Q: The target is an XRE-family helix-turn-helix domain from a Streptomyces DNA-binding transcriptional regulator: MDGASIRELRHSRGMTQEEFAAAVGTSRFMVNRWEAGVHRPNLESLKKIAQATGKPLGEIVEEVKK

The starting antibody Fv, with heavy (HC) and light (LC) chains each numbered sequentially: VH: EVQLVQSGAEVKKPGESLNISCKASGYTFTSNYIAWVRQLPGKGLEWMGIINPKFSRARYSPSFQGQVTISADKSISTAYLQWRSLKASDSAVYYCARAKPLQFALDLWGRGTLVTVSS VL: QSVLTQPPSVSGAPGQRVTISCAGSSSNIGAGYYVYWYQQLPGTAPKLLIYGTSNRPSGVPDRFSGSKSGTSASLAITGLQAEDEADYYCQSVDVSLPQGGVFGTGTKVTVL

Structure prediction before any mutation:
Amino acid sequence: MDGASIRELRHSRGMTQEEFAAAVGTSRFMVNRWEAGVHRPNLESLKKIAQATGKPLGEIVEEVKK
Amino acid sequence: EVQLVQSGAEVKKPGESLNISCKASGYTFTSNYIAWVRQLPGKGLEWMGIINPKFSRARYSPSFQGQVTISADKSISTAYLQWRSLKASDSAVYYCARAKPLQFALDLWGRGTLVTVSS
Amino acid sequence: QSVLTQPPSVSGAPGQRVTISCAGSSSNIGAGYYVYWYQQLPGTAPKLLIYGTSNRPSGVPDRFSGSKSGTSASLAITGLQAEDEADYYCQSVDVSLPQGGVFGTGTKVTVL
Repeated sequence: MDGASIRELRHSRGMTQEEFAAAVGTSRFMVNRWEAGVHRPNLESLKKIAQATGKPLGEIVEEVKK
Repeated sequence: EVQLVQSGAEVKKPGESLNISCKASGYTFTSNYIAWVRQLPGKGLEWMGIINPKFSRARYSPSFQGQVTISADKSISTAYLQWRSLKASDSAVYYCARAKPLQFALDLWGRGTLVTVSS
Repeated sequence: QSVLTQPPSVSGAPGQRVTISCAGSSSNIGAGYYVYWYQQLPGTAPKLLIYGTSNRPSGVPDRFSGSKSGTSASLAITGLQAEDEADYYCQSVDVSLPQGGVFGTGTKVTVL
């Protein structure tokens, strides 16, 4: 899941960056960096995104690799 | 133990205001969302809107936008559904339900509040 | 449309299998969103029956199962019992709706 995919996921849930960060268990600063493409989520962050969204971890990991 | 307790049944007249409540207990109120669901007599479930209590941010289905206000008071773990001026067509059962962030699964439900608006 | 469409009713004899369809669109189930199912017994509040399309909460019998394919989802009830007579609703997220969830039209299950 690249930065654009993270933003799309957040927008499809109608969330602010603060709300998304809280739901995932990270900072708003980190969400902003992910969406801007400045920083890729590490494996721990990808697990948190998978748990919060209910998406399979393999799907999340594959998207970010692109 | 883990529950949502809704305020009691209401019998109102058109034009009156109303505030019904949904008190959460047994879990961290600000880590979950509260959805409001309407069920008209003999009809199905309708998603009215949802609130994130941590940020006091409500979002509404288009048909309910401007018709009701959804709010929350974190200090007493309570969500509210409010009308400024009731109509007879507002007669229904109103449920609150706990929703997980990002998934919107409604894993805990109140018993419902019956609102009767007689004209 | 943004509405999830279900058959108004299905029926079966005790012990039989019934299925309830939930027809969505490219803006909800077809966009890859999970499907949730709720059971509402007469005169009671709904309860969560299936989450994440195919998972059962603790206490839900394994004769209830969910699946999805394409733009549609399905709830199956095997070994139908009298206590399964209720209304059943699917629910998902729709990208055209900012508020989060949307419910299906509902299905009454009758046990013959």

A: Every structure and effect described here is computed by structure prediction, not measured.

Q: What happens with HC proline 101 to tryptophan and HC leucine 102 to isoleucine?

A: Pro101 rests on target Ala23, while Leu102 lies against target Arg13, Met15, Phe20, Ala23, Ala52 and Thr53. Predicted affinity falls, and no reliable pose emerges. Added bulk or altered branching may fit this largely nonpolar patch poorly.

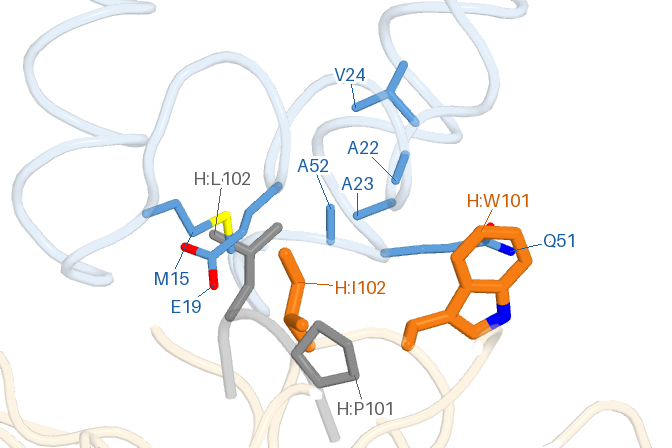
HC proline 101 to tryptophan and leucine 102 to isoleucine near target Met15, Ala23 and Ala52, with old side chains gray, new ones orange and target residues blue. Only one of the repeated predictions is pictured each time, with dashes for its possible hydrogen bonds; the description keeps to bonds found in a majority of the models.

Q: And HC leucine 102 to phenylalanine with LC tyrosine 33 to tryptophan?

A: Leu102 occupies that patch, and LC Tyr33 touches target Ser12 and Arg13. Predicted binding is essentially unchanged, so the starting design remains the reference. Phe102 reaches only target Gln51, while Trp33 spreads over target Leu9, Ser12, Arg13, Thr53 and Lys55, perhaps compensating.

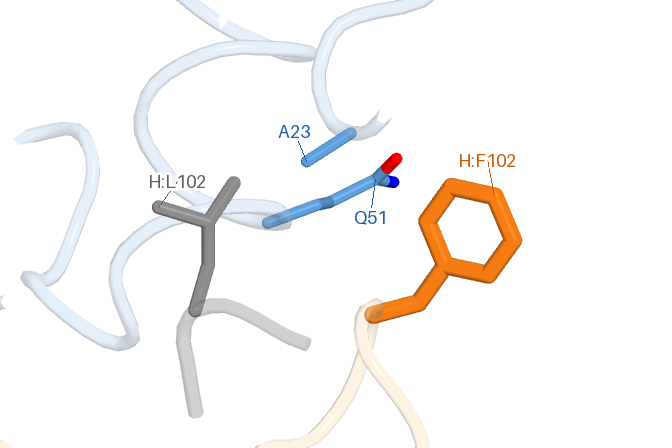
HC leucine 102 to phenylalanine near target Ala23 and Gln51, with the old binder overlaid on the new pose.

Q: What about HC arginine 59 to tyrosine and HC phenylalanine 104 to glutamate?

A: Arg59 hydrogen-bonds to the target backbone at Arg13 and Gly14, and Phe104 leans on Arg13. Predicted affinity falls sharply, leaving the pose uncertain. Losing either those bonds or the aromatic surface could be responsible.

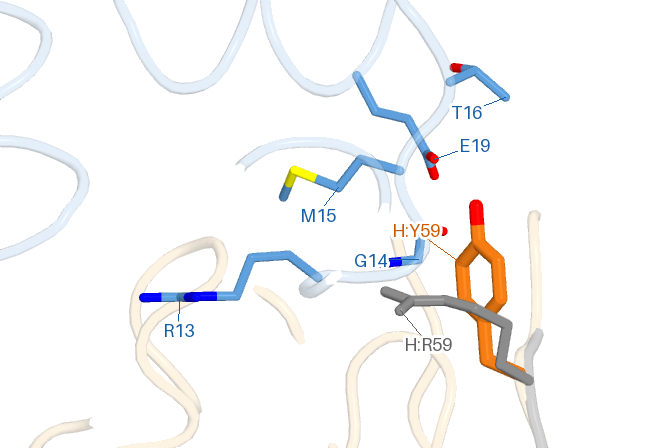
HC arginine 59 to tyrosine near target Arg13 and Gly14, overlaid on the reference pose.

Q: HC asparagine 52 to tryptophan with HC phenylalanine 55 to leucine?

A: Asn52 hydrogen-bonds to target Glu19, and Phe55 covers target Glu18, Glu19 and Ala22. Predicted binding is reduced, without a dependable pose. Tryptophan may be too bulky to replace a small polar partner.

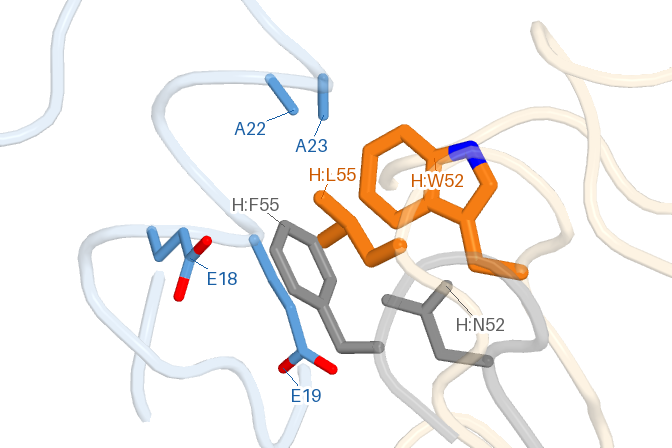
HC asparagine 52 to tryptophan and phenylalanine 55 to leucine near target Glu18, Glu19 and Ala22.

Q: How does HC arginine 57 to glycine fare with HC leucine 102 to valine?

A: Arg57 forms a salt bridge with target Glu19, hydrogen-bonds to the Gly14 backbone and touches Thr16; Leu102 fills the nonpolar patch. Predicted affinity falls steeply, and placement is uncertain. Both side chains shrink, probably sacrificing charge pairing and packing together.

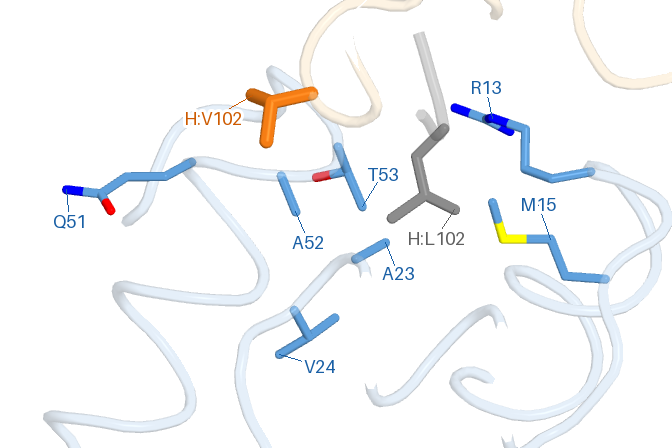
HC leucine 102 to valine near target Met15, Ala23 and Ala52, overlaid on the reference pose.

Q: And HC arginine 57 to tyrosine with LC valine 93 to proline?

A: Arg57 pairs with target Glu19, while Val93 only grazes target Ser12. Predicted binding is greatly reduced, with no trustworthy pose. Tyrosine cannot supply the positive charge, though proline might also distort its loop.

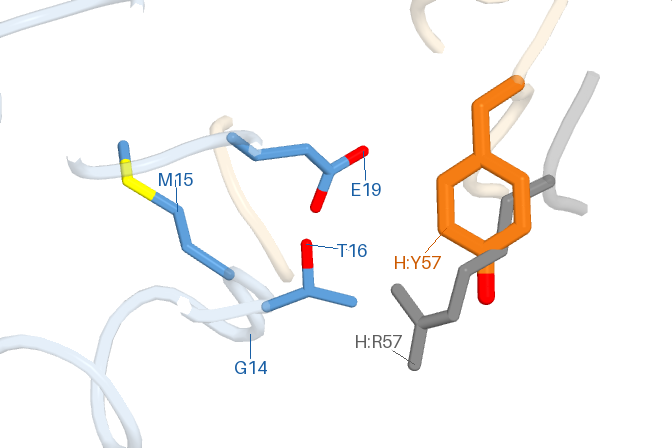
HC arginine 57 to tyrosine near target Gly14, Thr16 and Glu19.

Q: What about HC phenylalanine 104 to tyrosine, HC alanine 105 to isoleucine and LC glutamine 99 to threonine?

A: Only Phe104 has a steady contact, with target Arg13. Predicted affinity rises, and this variant becomes the reference. Tyr104 hydrogen-bonds to the Arg13 backbone, and LC Pro98 gains target Ser12, although LC Tyr33 loses its bond to Ser12. The added hydroxyl plausibly helps, but Ile105 and Thr99 could contribute indirectly.

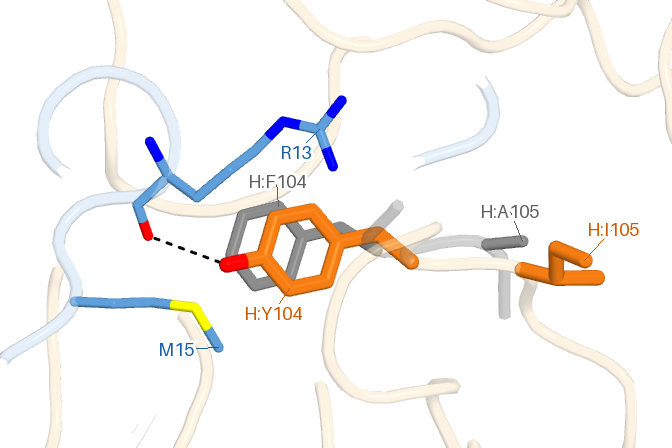
HC phenylalanine 104 to tyrosine and alanine 105 to isoleucine near target Arg13 and Met15.

Q: HC asparagine 52 to aspartate, HC arginine 57 to proline and LC proline 98 to isoleucine?

A: Asn52 and Arg57 both engage target Glu19; Pro98 sits against target Ser12 and Arg13. There is a large fall in predicted affinity and no settled pose. Removing a positive charge while adding a negative one probably repels Glu19.

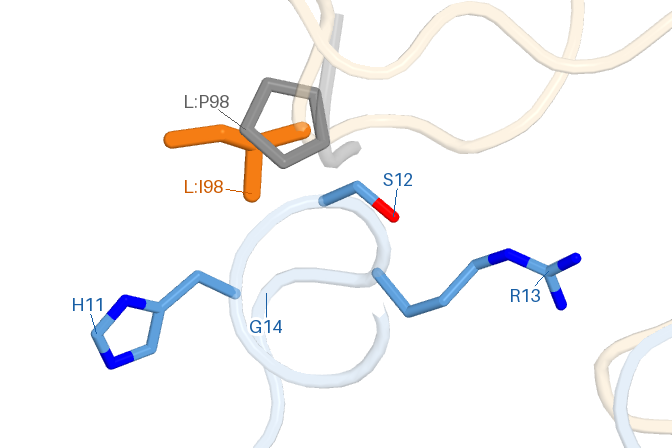
LC proline 98 to isoleucine near target Ser12 and Arg13.

Q: What comes of HC arginine 57 to methionine, LC tyrosine 34 to phenylalanine and LC valine 93 to tyrosine?

A: Arg57 holds target Glu19, Tyr34 meets target Gly54 and Pro56, and Val93 touches target Arg13. Predicted binding is much reduced, and the pose is unreliable. Methionine is long but uncharged, a likely liability, though the LC substitutions may share the blame.

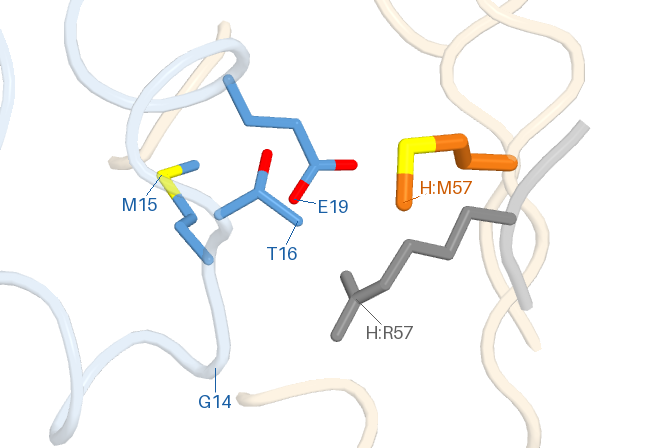
HC arginine 57 to methionine near target Gly14, Thr16 and Glu19.

Q: And LC glycine 32 to proline with LC leucine 97 to proline?

A: Gly32 brushes target Gly54, Lys55, Pro56 and Glu59; Leu97 has no steady contact. Predicted binding is improved, making this the reference. Pro32 just skims target Lys55, Pro97 stays clear, and LC Pro98 gains target Gly14, while HC Gln103 loses some contacts. That explains little, but the prolines may favor suitable loop shapes.

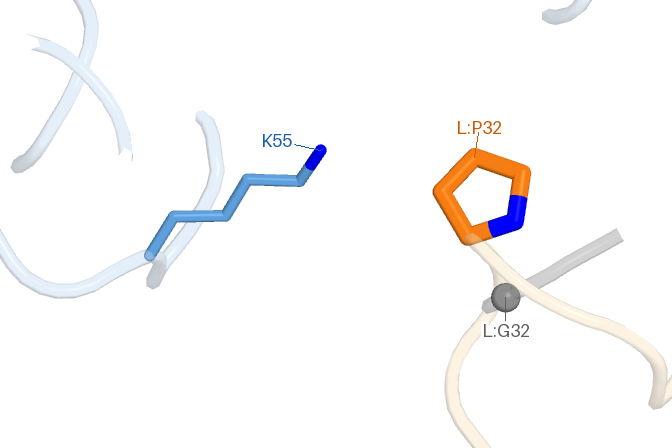
LC glycine 32 to proline near target Lys55, with the old binder overlaid on the new pose.

Q: LC glycine 30 to lysine with LC threonine 53 to valine?

A: Neither old residue steadily touches the target. Predicted affinity rises, and both substitutions enter the reference. The new side chains also lack steady contacts, but LC Tyr33 leaves target Arg13 to touch Pro56 and hydrogen-bond with Glu59. The benefit may therefore come from repositioning a neighbor.

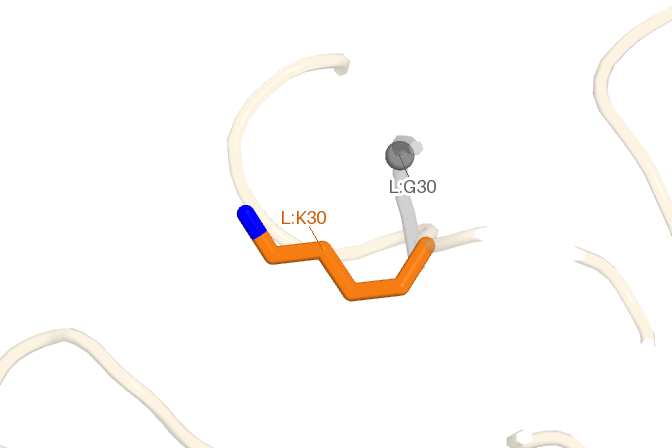
LC glycine 30 to lysine, with no target residue close enough to draw.

Q: What about HC arginine 57 to asparagine and HC leucine 102 to serine?

A: Arg57 still pairs with target Glu19, and Leu102 packs against target Met15, Phe20 and their neighbors. Predicted affinity falls heavily, with no credible pose. Short, neutral polar residues presumably replace neither the salt bridge nor the hydrophobic packing.

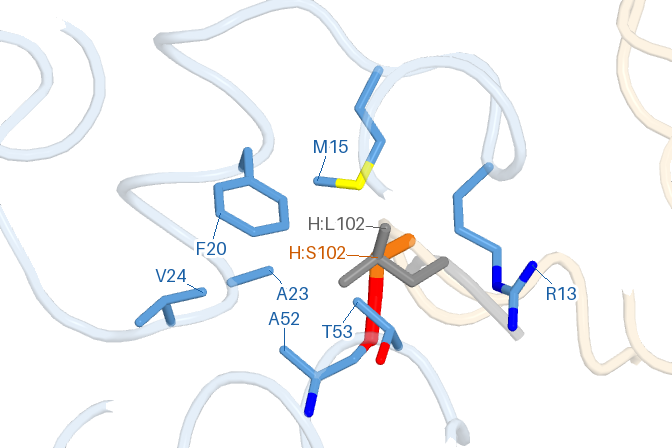
HC leucine 102 to serine near target Met15, Phe20 and Ala23.

Q: And HC tyrosine 33 to phenylalanine, HC arginine 59 to histidine and LC proline 98 to tyrosine?

A: HC Tyr33 rests on target Met15, Arg59 bonds to the target backbone at Arg13 and Gly14, and Pro98 lines target Ser12 through Gly14. Predicted binding is about unchanged, and the reference stays. Phe33 keeps Met15, His59 keeps the Gly14 bond, and Tyr98 grazes Ser12. The ring and that bond may preserve what matters.

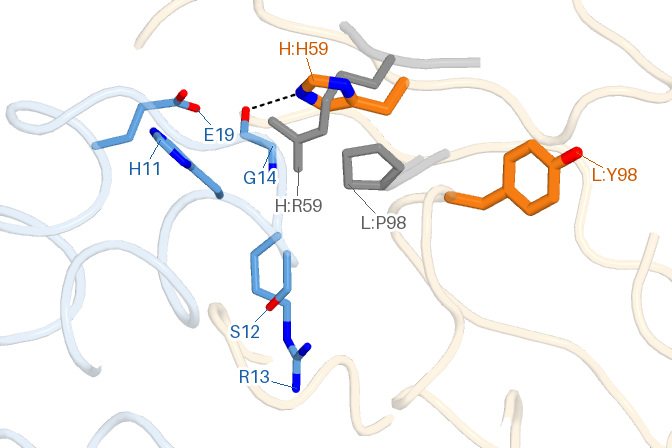
LC proline 98 to tyrosine and HC arginine 59 to histidine near target Ser12, Arg13 and Gly14.

Q: How about HC tyrosine 33 to threonine with LC tyrosine 34 to aspartate?

A: HC Tyr33 contacts target Met15, and LC Tyr34 hydrogen-bonds to the target's Thr53 backbone. Predicted binding is reduced. Thr33 loses Met15, Asp34 merely skims target Lys55, and the bonds from HC Asn52 to target Glu19 and LC Tyr33 to target Glu59 disappear. The rings may support their neighbors too.

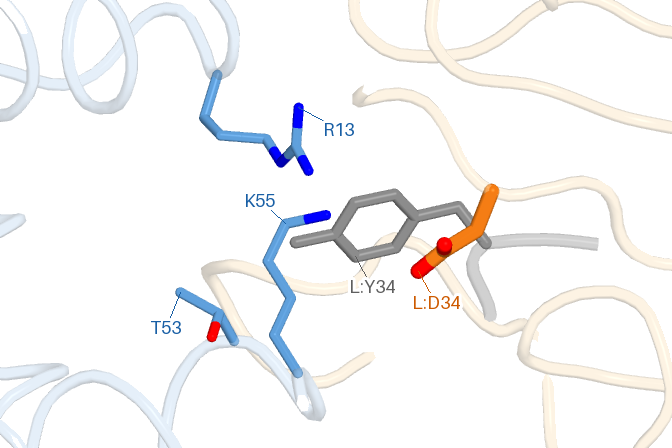
LC tyrosine 34 to aspartate near target Thr53 and Lys55.

Q: HC phenylalanine 55 to serine, HC arginine 59 to lysine and LC tyrosine 34 to aspartate?

A: Phe55 covers target Glu18 and Glu19, while Arg59 and Tyr34 bond to the target backbone. Predicted affinity falls a long way. Ser55 bonds to target Glu19, Lys59 keeps the Arg13 backbone bond but loses Gly14, and Asp34 only brushes target Arg13. The new bond apparently cannot offset the lost packing and backbone contacts.

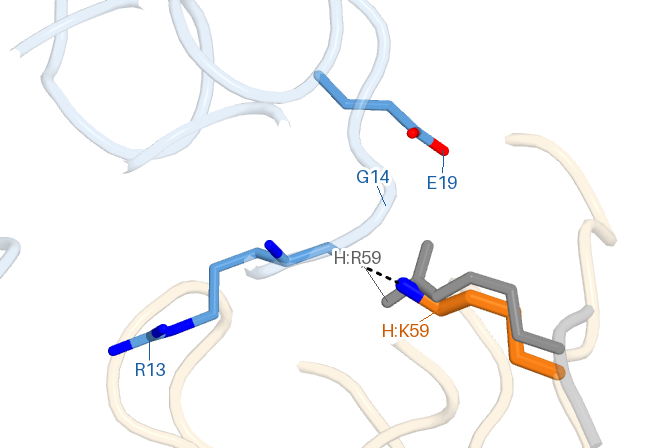
HC arginine 59 to lysine near target Arg13, Gly14 and Glu19.

Q: And HC arginine 57 to phenylalanine with HC tyrosine 104 to histidine?

A: Arg57 engages target Glu19 and Gly14, while Tyr104 touches target Arg13 and bonds to its backbone. Predicted binding is severely reduced, and the pose is doubtful. Phenylalanine offers no charge, and histidine may be too short to reach that backbone.

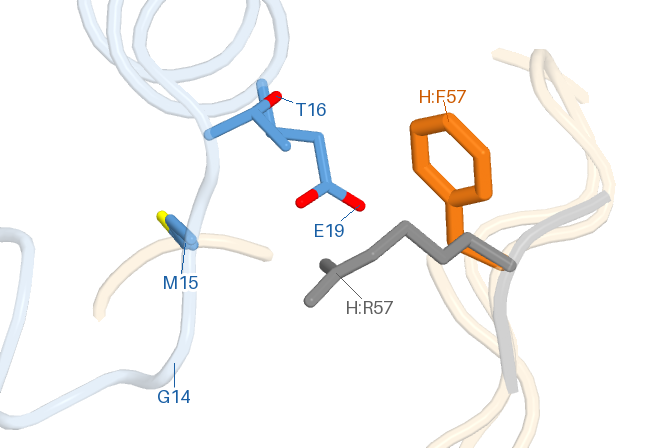
HC arginine 57 to phenylalanine near target Gly14 and Glu19, overlaid on the reference pose.

Q: Which design comes out best overall?

A: The reference carrying HC Tyr104 and Ile105 with LC Lys30, Pro32, Val53, Pro97 and Thr99. Its predicted binding is greatly improved over the start, and its modelled interface is confident: VH: EVQLVQSGAEVKKPGESLNISCKASGYTFTSNYIAWVRQLPGKGLEWMGIINPKFSRARYSPSFQGQVTISADKSISTAYLQWRSLKASDSAVYYCARAKPLQYILDLWGRGTLVTVSS VL: QSVLTQPPSVSGAPGQRVTISCAGSSSNIKAPYYVYWYQQLPGTAPKLLIYGVSNRPSGVPDRFSGSKSGTSASLAITGLQAEDEADYYCQSVDVSPPTGGVFGTGTKVTVL

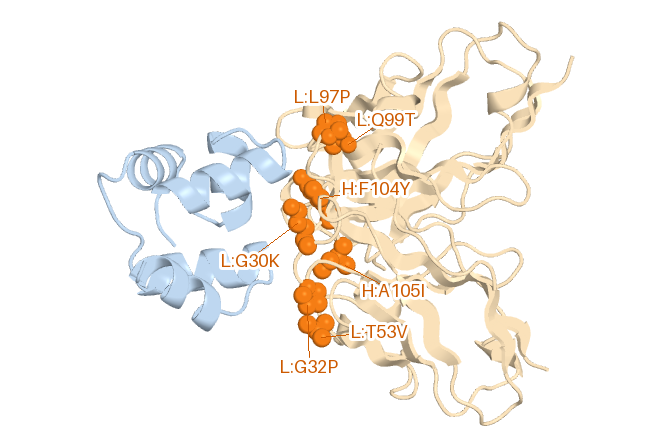
The whole final complex, with the target pale blue, the binder pale orange and side chains that differ from the start as orange spheres.

Q: What does this target want from a binder?

A: The predictions favor positive charge at HC 57 and a small neutral hydrogen-bond donor at HC 52, both facing target Glu19. Every variant replacing Arg57 has much lower predicted affinity, although each also carries other substitutions.

The target backbone at Arg13 and Gly14 suits donors: tyrosine at HC 104, and arginine or possibly histidine at HC 59. Leucine at HC 102 fits the patch around target Met15, Phe20 and Ala23, with HC Pro101 alongside and HC Gln103 bonding to the target backbone at Gln51 and Ala52. Aromatic rings are favored at HC 33 and 55 and LC 33 and 34, and changes away from direct contact, including LC loop prolines, may help indirectly.

The predictions argue against acidic residues facing target Glu19, shrinking HC Leu102, and trading interface rings for short polar side chains.